The target was the bacterial addiction module toxin RelE, with the sequence: MYEIEFTPDSIKDLRWFTKRDRKQIMAALESRLSHEPTVETRNRKRLRPNRLAEWELRWGGFRIFFDVKEEDRLINIIAVGYKEGSRLFIRGKEYEL

The starting binder was a nanobody of 121 residues: QVQLVESGGGVVQPGRSLRLSCAASGFLLNSIYTGWYRQAPGKQRELVASIDPLGDNINYADSVKGRFTISRDNSKNTMYLQMNSLKPEDTAVYYCAKGKGVTNPNLYSYWGQGTQVTVSS

Predicted complex (target, then binder):
């Protein structure tokens, strides 16, 4: 079982969501990332090299970006955003990878 | 290296107050569930208070609700337990703990050494 920790920036990202959405995001992180976080699925993809993160988890309209430290069995949540159509937003700003 | 160091325990009379501190290193207190636990002699360790990363979910044991308050100072990476209206039954070793999951405050990976709180006349 992997530990899940948030960066300061990802905590700030989460504050842009309602409490209801944050509850859904937290449940999804625990259910989807606690085991086998580096197995690619339809909703969990390794990203090409970029400045944000190694991995993306898709959960409904939410997009969760994370790194995995296998040595520590640790998942570090880097950013949390949402999609409106094809556009990704992080803390109200449109973001492109 | 994760470390949790409790302080602020002592011997006090019933009805008085104490403030416990937990200095954390090796992780950020607002990155995961954290909390306070206590263990009285001959009893199992019990949750006293827990707080999630965003402060959305703060839980207290029924026995301390309304008397104890958990808080954090993220600039000092320090967690606090304000204990008011102390009773003899609050006598225990108090531990701060780093959680393991994001939705279950009963899963923890690290504890501090503990600080003794004794409430007696």

The site combined a target strand, carrying Glu3, Ile4, Glu5 and Phe6, with a helical surface bearing hydrophobic Ile11, Leu14 and Met26, basic Arg15, Lys19 and Arg22, and acidic Glu30. Numbering is sequential along each chain and follows no antibody scheme.

All structures and effects on binding came from prediction, and none was measured in a laboratory. Each round introduced substitutions into the best design so far, termed the reference.

## Round 1

The binder received aspartate in place of Ser31, whose backbone hydrogen-bonded to target Phe6, and leucine in place of Val102, which lay against target Ile4, Phe6, Met26 and Glu30. The pair left it a weaker binder in the prediction. No reliable pose emerged, though the longer leucine may have crowded an already filled space.

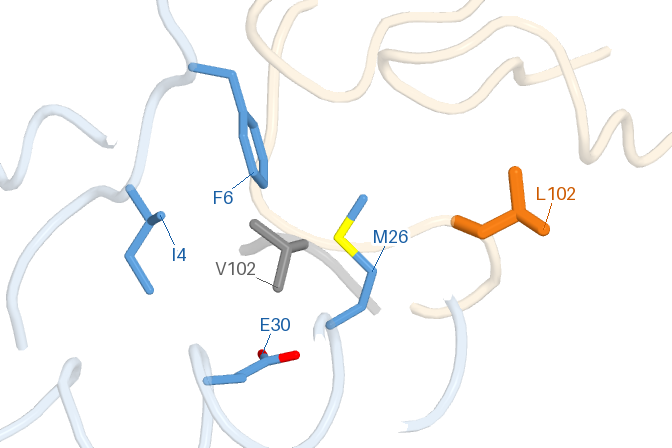
Leucine (orange) in place of binder Val102 (gray), overlaid on the reference pose, with target Ile4, Phe6, Met26 and Glu30 (blue). In every panel, a dashed line is a polar contact in that particular model; a bond that most other predictions lack is treated as absent in the text.

## Round 2

Isoleucine was put in place of both Leu28 and Ser109, which had contacted target Pro8 and Glu3 respectively, and phenylalanine in place of Ser31, beside target Phe6. Introduced into the reference, these produced a predicted loss in binding. The binder could not be placed with confidence; an aromatic ring possibly hindered the close approach of the two backbones.

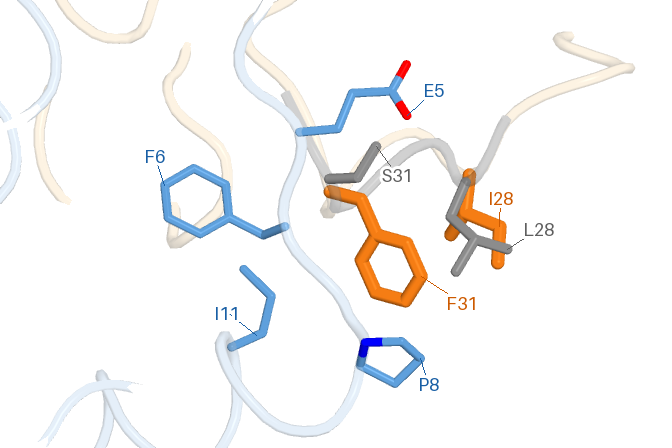
Phenylalanine in place of binder Ser31 and isoleucine in place of Leu28, with target Phe6 and Pro8.

## Round 3

This variant carried tyrosine in place of Lys100, which rested on target Glu3, and arginine in place of Thr103, which touched target Met26 and hydrogen-bonded to Glu30. Modelled binding deteriorated against the reference. The new geometry was uncertain, but arginine may have been too long to reproduce threonine's short-range bonding.

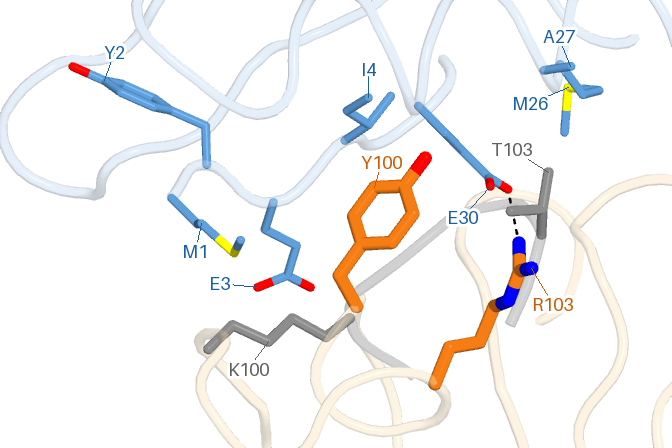
Tyrosine in place of binder Lys100 and arginine in place of Thr103, with target Glu3, Met26 and Glu30.

## Round 4

The binder took valine in place of Ile32, glutamate in place of Lys98 and alanine in place of Gly101. On the target, the isoleucine had touched Glu5, the lysine had formed salt bridges with Glu3 and Glu5, and the glycine had grazed Glu30. The result was a weaker predicted binder with no dependable pose. Repulsion between the new glutamate and the acidic strand was a plausible cause.

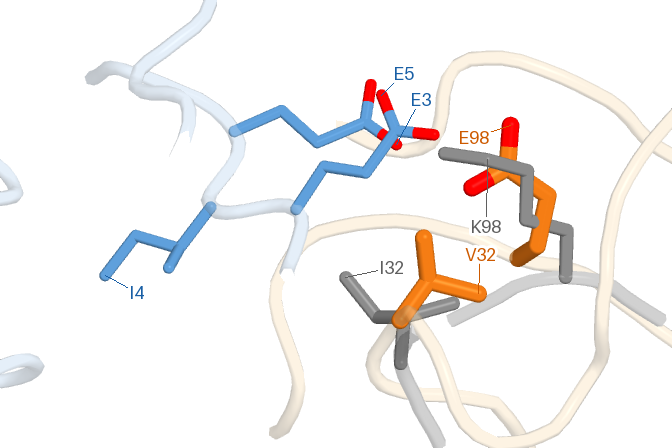
Glutamate in place of binder Lys98 and valine in place of Ile32, with target Glu3, Ile4 and Glu5.

## Round 5

Methionine in place of Pro53 altered a contact with target Phe6, while threonine in place of Lys98 changed the partner of target Glu3 and Glu5. Together they produced a computed loss in binding. The contacts were unresolved, but the missing positive charge or methionine's extra length could have been responsible.

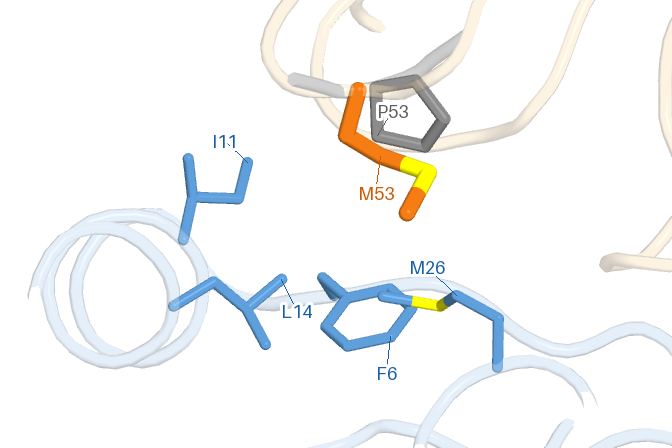
Methionine in place of binder Pro53, with target Phe6, Ile11, Leu14 and Met26.

## Round 6

The substitutions were isoleucine in place of Ser31, next to target Phe6; glutamate in place of Asp56, which touched target Lys19 and paired with Arg22; and tyrosine in place of Val102, by target Ile4, Phe6 and Met26. Predicted binding fell below that of the reference. No pose was trustworthy, and added bulk at binder positions 31 and 102 seemed a likelier cause than the conservative exchange of acids.

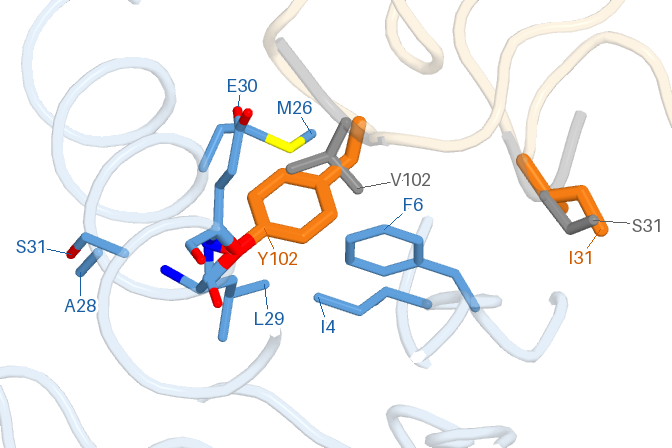
Tyrosine in place of binder Val102 and isoleucine in place of binder Ser31, with target Ile4, Phe6, Met26 and Glu30.

## Round 7

Arginine was introduced in place of both Asp56, the partner of target Arg22, and Val102, on the hydrophobic patch around target Phe6. This left a binder expected to bind more weakly. Its placement was unclear, but one arginine would presumably have faced like charges and the other a largely nonpolar surface.

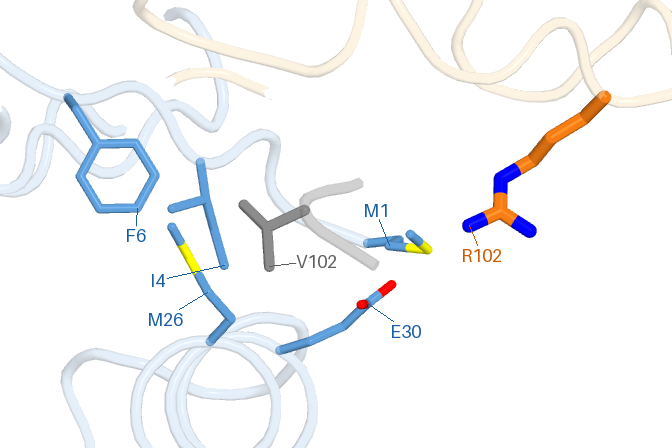
Arginine in place of binder Val102, overlaid on the reference pose, with target Ile4, Phe6, Met26 and Glu30.

## Round 8

The binder's CDR3 loop received leucine in place of Lys98, aspartate in place of Val102 and lysine in place of Thr103. The first had bridged to target Glu3 and Glu5, and the others had shared target Met26 and Glu30. The set produced a modelled loss in binding, without a settled pose. Removing salt bridges and burying an acid could both have contributed.

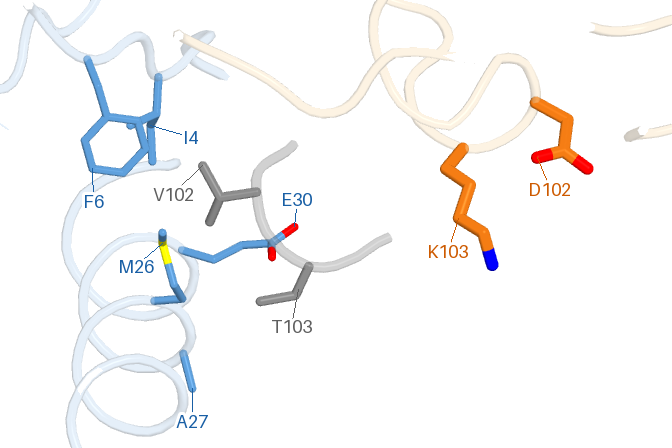
Lysine in place of binder Thr103 and aspartate in place of Val102, overlaid on the reference pose, with target Phe6, Met26 and Glu30.

## Round 9

Histidine in place of Ser31, beside target Phe6, accompanied arginine in place of Leu54, which leaned on target Leu14 and Arg22. Computed binding deteriorated. The complex was too uncertain to interpret, although a positive charge seemed ill suited to this hydrophobic and basic stretch of the target.

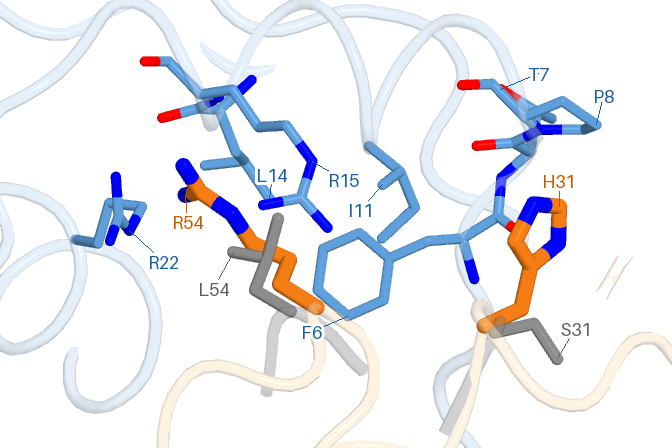
Arginine in place of binder Leu54 and histidine in place of Ser31, overlaid on the reference pose, with target Phe6, Leu14, Arg15 and Arg22.

## Round 10

Arginine in place of Leu54, near target Leu14 and Arg22, was now combined with lysine in place of Thr103, which bonded to target Glu30. These left a weaker predicted binder, and the starting design remained the reference. No firm pose was obtained. The arginine shared with round 9 was a suspect, but neither round isolated it.

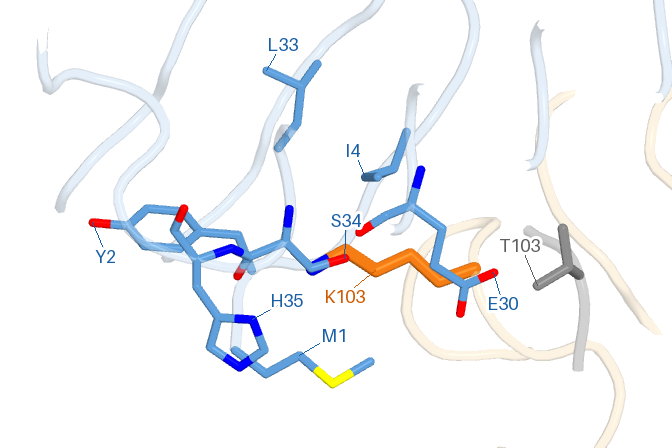
Lysine in place of binder Thr103, overlaid on the reference pose, with target Ile4, Glu30 and Ser34.

## Round 11

The binder received phenylalanine in place of Ile32, which touched target Glu5, and glutamate in place of Asp56, which met target Lys19 and Arg22. The pair produced a predicted gain in binding, and the variant became the reference.

The ring extended across target Glu3, Ile4 and Glu5, while the glutamate kept the salt bridge to Arg22. Binder Tyr33 gained a hydrogen bond and packing with target Glu30, and binder Ser31 exchanged its packing against target Phe6 for a further bond to that backbone. Broader coverage of the strand may have outweighed the loss of contacts from binder Leu28 to target Pro8 and from binder Lys98 to target Glu5.

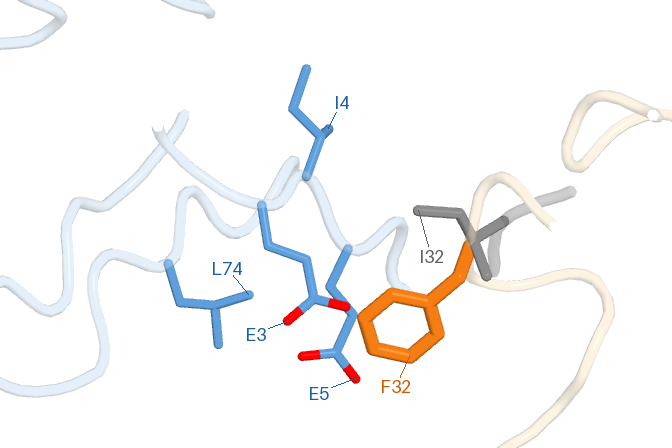
Phenylalanine in place of binder Ile32, with target Glu3, Ile4 and Glu5.

## Round 12

This variant had tyrosine in place of Pro53, methionine in place of Leu54 and valine in place of Ser109. On the target, the proline had met Phe6 and Met26, the leucine had nestled among Ile11, Leu14, Arg15, Arg22 and Met26, and the serine had bonded to Glu3. Modelled binding deteriorated sharply. No credible pose remained, perhaps because the closely fitted CDR2 loop could not accommodate longer side chains.

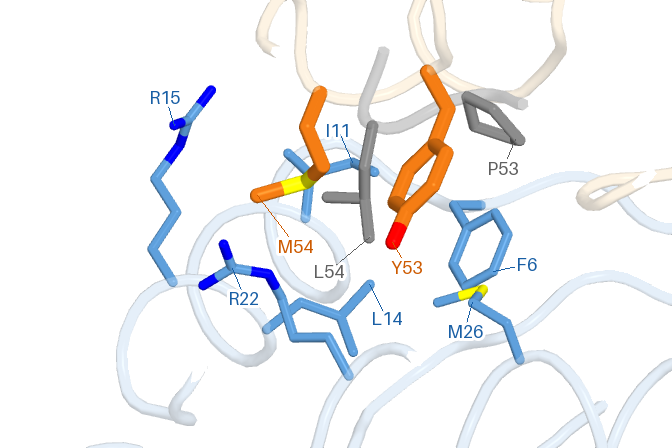
Methionine in place of binder Leu54 and tyrosine in place of Pro53, with target Phe6, Ile11, Leu14 and Met26.

## Round 13

Asparagine was put in place of Phe32, on the target strand; glycine in place of Glu56, opposite target Arg22; and phenylalanine in place of Lys100, which lay along target Met1 to Glu3 and bonded to the Met1 backbone. They left a far weaker predicted binder. Its orientation was undetermined, but losing a packing surface and both charges was probably costly.

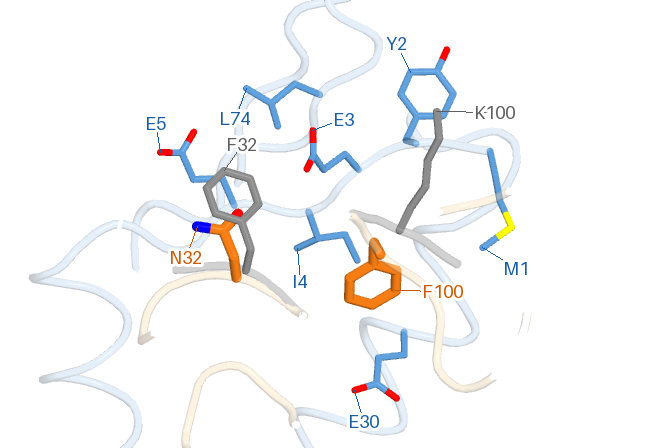
Phenylalanine in place of binder Lys100 and asparagine in place of Phe32, overlaid on the reference pose, with target Met1 to Glu5.

## Round 14

Arginine was introduced in place of Tyr33, which bonded to target Glu30, of Lys100, at the target's amino terminus, and of Tyr108, which had no persistent contact. The substitutions produced a computed gain in binding and were all carried forward.

Binder Arg33 formed a salt bridge with target Glu30. Binder Arg100 made a salt bridge and a backbone hydrogen bond with target Glu3, and also bonded to target Ser34 and the Tyr2 backbone, whereas binder Arg108 found no steady partner. Binder Val102 gained contact with target Met1, but binder Phe32 and Lys98 let go of target Glu3, and binder Leu54 of target Met26. Better pairing with the target's acids was the likeliest explanation.

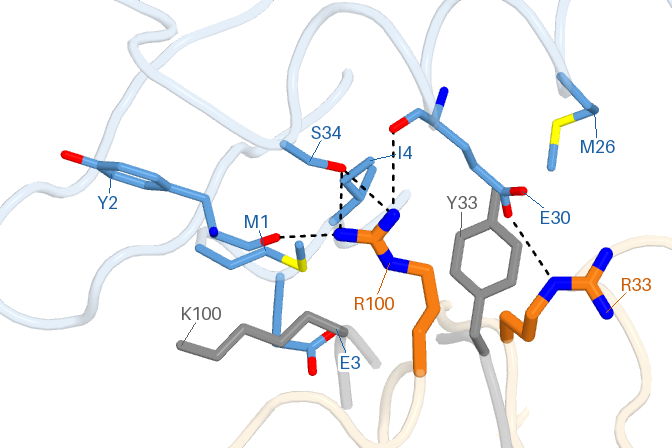
Arginine in place of binder Lys100 and Tyr33, with target Tyr2, Glu3, Glu30 and Ser34.

## Round 15

The binder took threonine in place of both Ser31, bonded to target Phe6, and Leu54, seated on the helical surface, with isoleucine in place of Val102, by target Met1 and Glu3. Predicted binding fell far below that of the reference.

Binder Thr31 and Thr54 preserved the backbone bonds, but the latter lay only against target Met26, giving up leucine's packing with Ile11, Leu14, Arg15 and Arg22. Binder Ile102 retained only target Met1, and binder Arg100 lost its salt bridge. Threonine at position 54 was probably too small and polar to stand in for leucine.

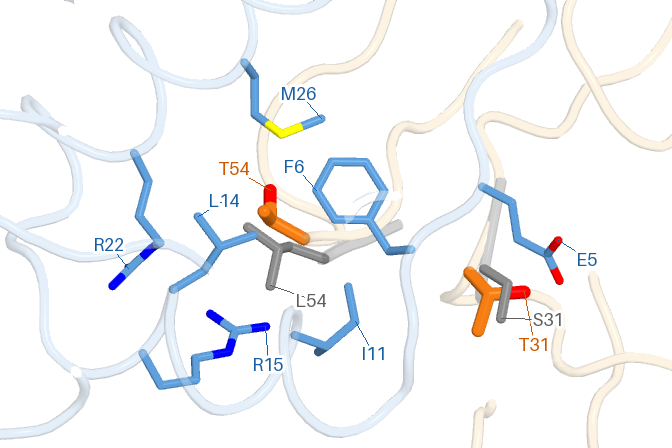
Threonine in place of binder Leu54 and Ser31, with target Phe6, Leu14, Arg15 and Met26.

## Round 16

The substitutions were isoleucine in place of Phe32, on target Ile4 and Glu5; valine in place of Pro53, on target Phe6 and Met26; and alanine in place of Thr103, by then on target Glu3. They left a stronger predicted binder, which became the reference.

The restored isoleucine kept the ring's contacts, valine lay against target Phe6 and Ile11, and alanine made no lasting contact. Binder Lys98 regained its bridge to target Glu5, binder Arg100 settled against target Met1, and binder Ser31 lost its additional hydrogen bond. A compact, branched valine may have fitted the hydrophobic patch better, though its share could not be separated.

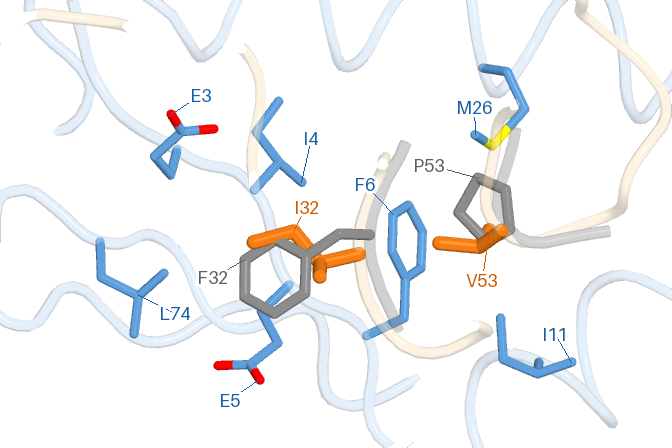
Valine in place of binder Pro53 and isoleucine in place of Phe32, with target Ile4, Glu5, Phe6 and Ile11.

## Round 17

Aspartate in place of Ser31, isoleucine in place of Val102 and proline in place of Leu107 changed residues that contacted target Phe6, Met1 and Glu3 respectively. They produced a large loss in modelled binding.

The aspartate kept the backbone bond, but isoleucine had no stable contact and proline only brushed target Asp72. Binder Leu54 and Glu56 both lost hold of target Arg15, although binder Arg100 and Asn106 gained contacts with the target's acids. An acid near target Glu5, or a loop stiffened by proline, may have shifted the binder.

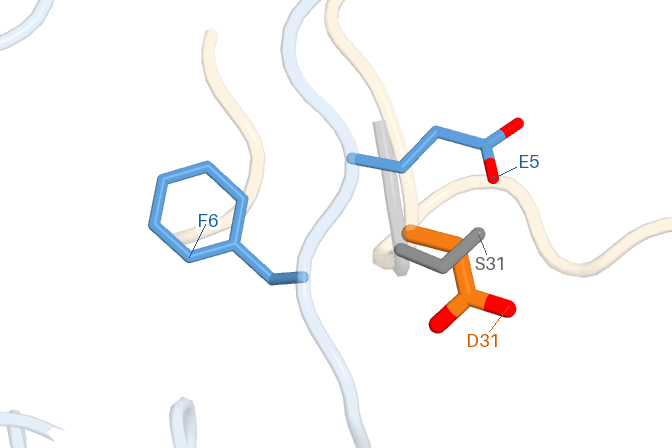
Aspartate in place of binder Ser31, with target Glu5 and Phe6.

## Round 18

The binder received glycine in place of Ser31, paired with target Phe6; tyrosine in place of Arg33, bridged to target Glu30; and aspartate in place of Leu54, among target Leu14, Arg15, Arg22 and Met26. Computed binding deteriorated severely. With no reliable pose, the loss of a salt bridge and of hydrophobic packing could only be inferred.

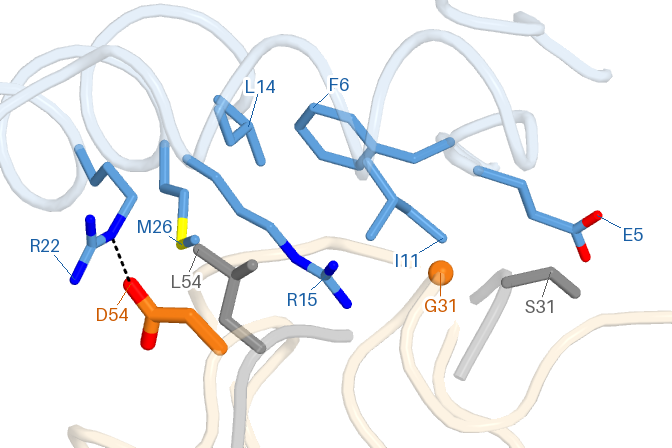
Aspartate in place of binder Leu54 and glycine in place of Ser31, with target Phe6, Leu14, Arg15 and Arg22.

## Round 19

This variant combined threonine in place of Ser31, beside target Phe6; aspartate in place of Leu54, on the helical surface; and isoleucine in place of Glu56, which bridged target Arg15 and Arg22. It was predicted to be a far weaker binder.

Threonine kept the backbone bond and binder Val53 reached target Met26, but aspartate scarcely met that methionine, and isoleucine merely rested on target Lys19. The aspartate formed no salt bridge despite the nearby arginines, suggesting that position 54 needed nonpolar bulk and that the acid belonged at position 56.

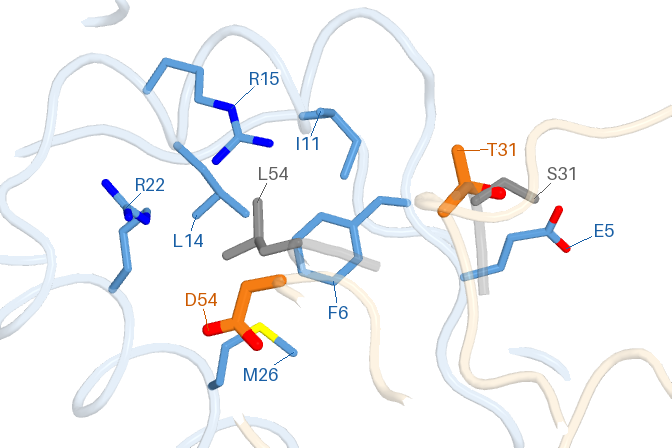
Aspartate in place of binder Leu54 and threonine in place of Ser31, with target Phe6, Arg15, Arg22 and Met26.

## The resulting interface

The best design came from round 16 and was predicted to bind far better than the start: QVQLVESGGGVVQPGRSLRLSCAASGFLLNSIRTGWYRQAPGKQRELVASIDVLGENINYADSVKGRFTISRDNSKNTMYLQMNSLKPEDTAVYYCAKGRGVANPNLRSYWGQGTQVTVSS

It differed from the starting binder by Arg33, Val53, Glu56, Arg100, Ala103 and Arg108.

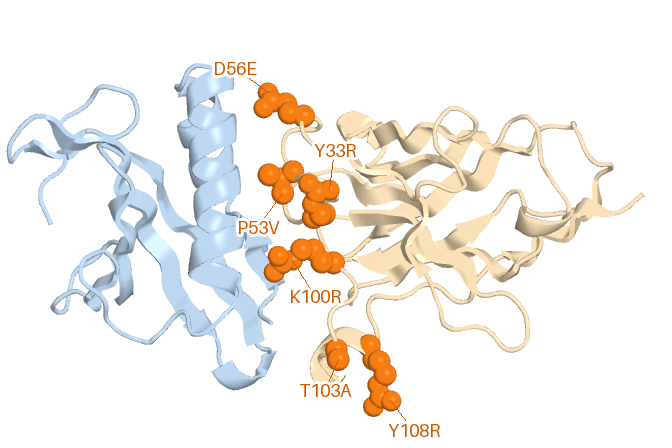
The final complex, with the target pale blue, the binder pale orange and side chains that differ from the start as orange spheres.

Because no substitution was tested alone, the preferences at individual positions remain inferences. On the helical surface, the predictions favored a compact hydrophobic residue at binder position 53 against target Phe6 and Ile11, leucine at 54 against target Leu14 and Met26, and glutamate at 56 for target Arg15 and Arg22. Along the strand, they favored serine at binder position 31, paired backbone to backbone with target Phe6, and isoleucine or phenylalanine at 32. The target's acids Glu30, Glu5 and Glu3 were best met by binder Arg33, Lys98 and Arg100 respectively.

Every variant that replaced binder Ser31, Leu54, Lys98 or Val102 fared worse. The predictions likewise disfavored designs with long side chains at binder position 53, aromatic rings at 100, basic residues at 103 or no acid at 56.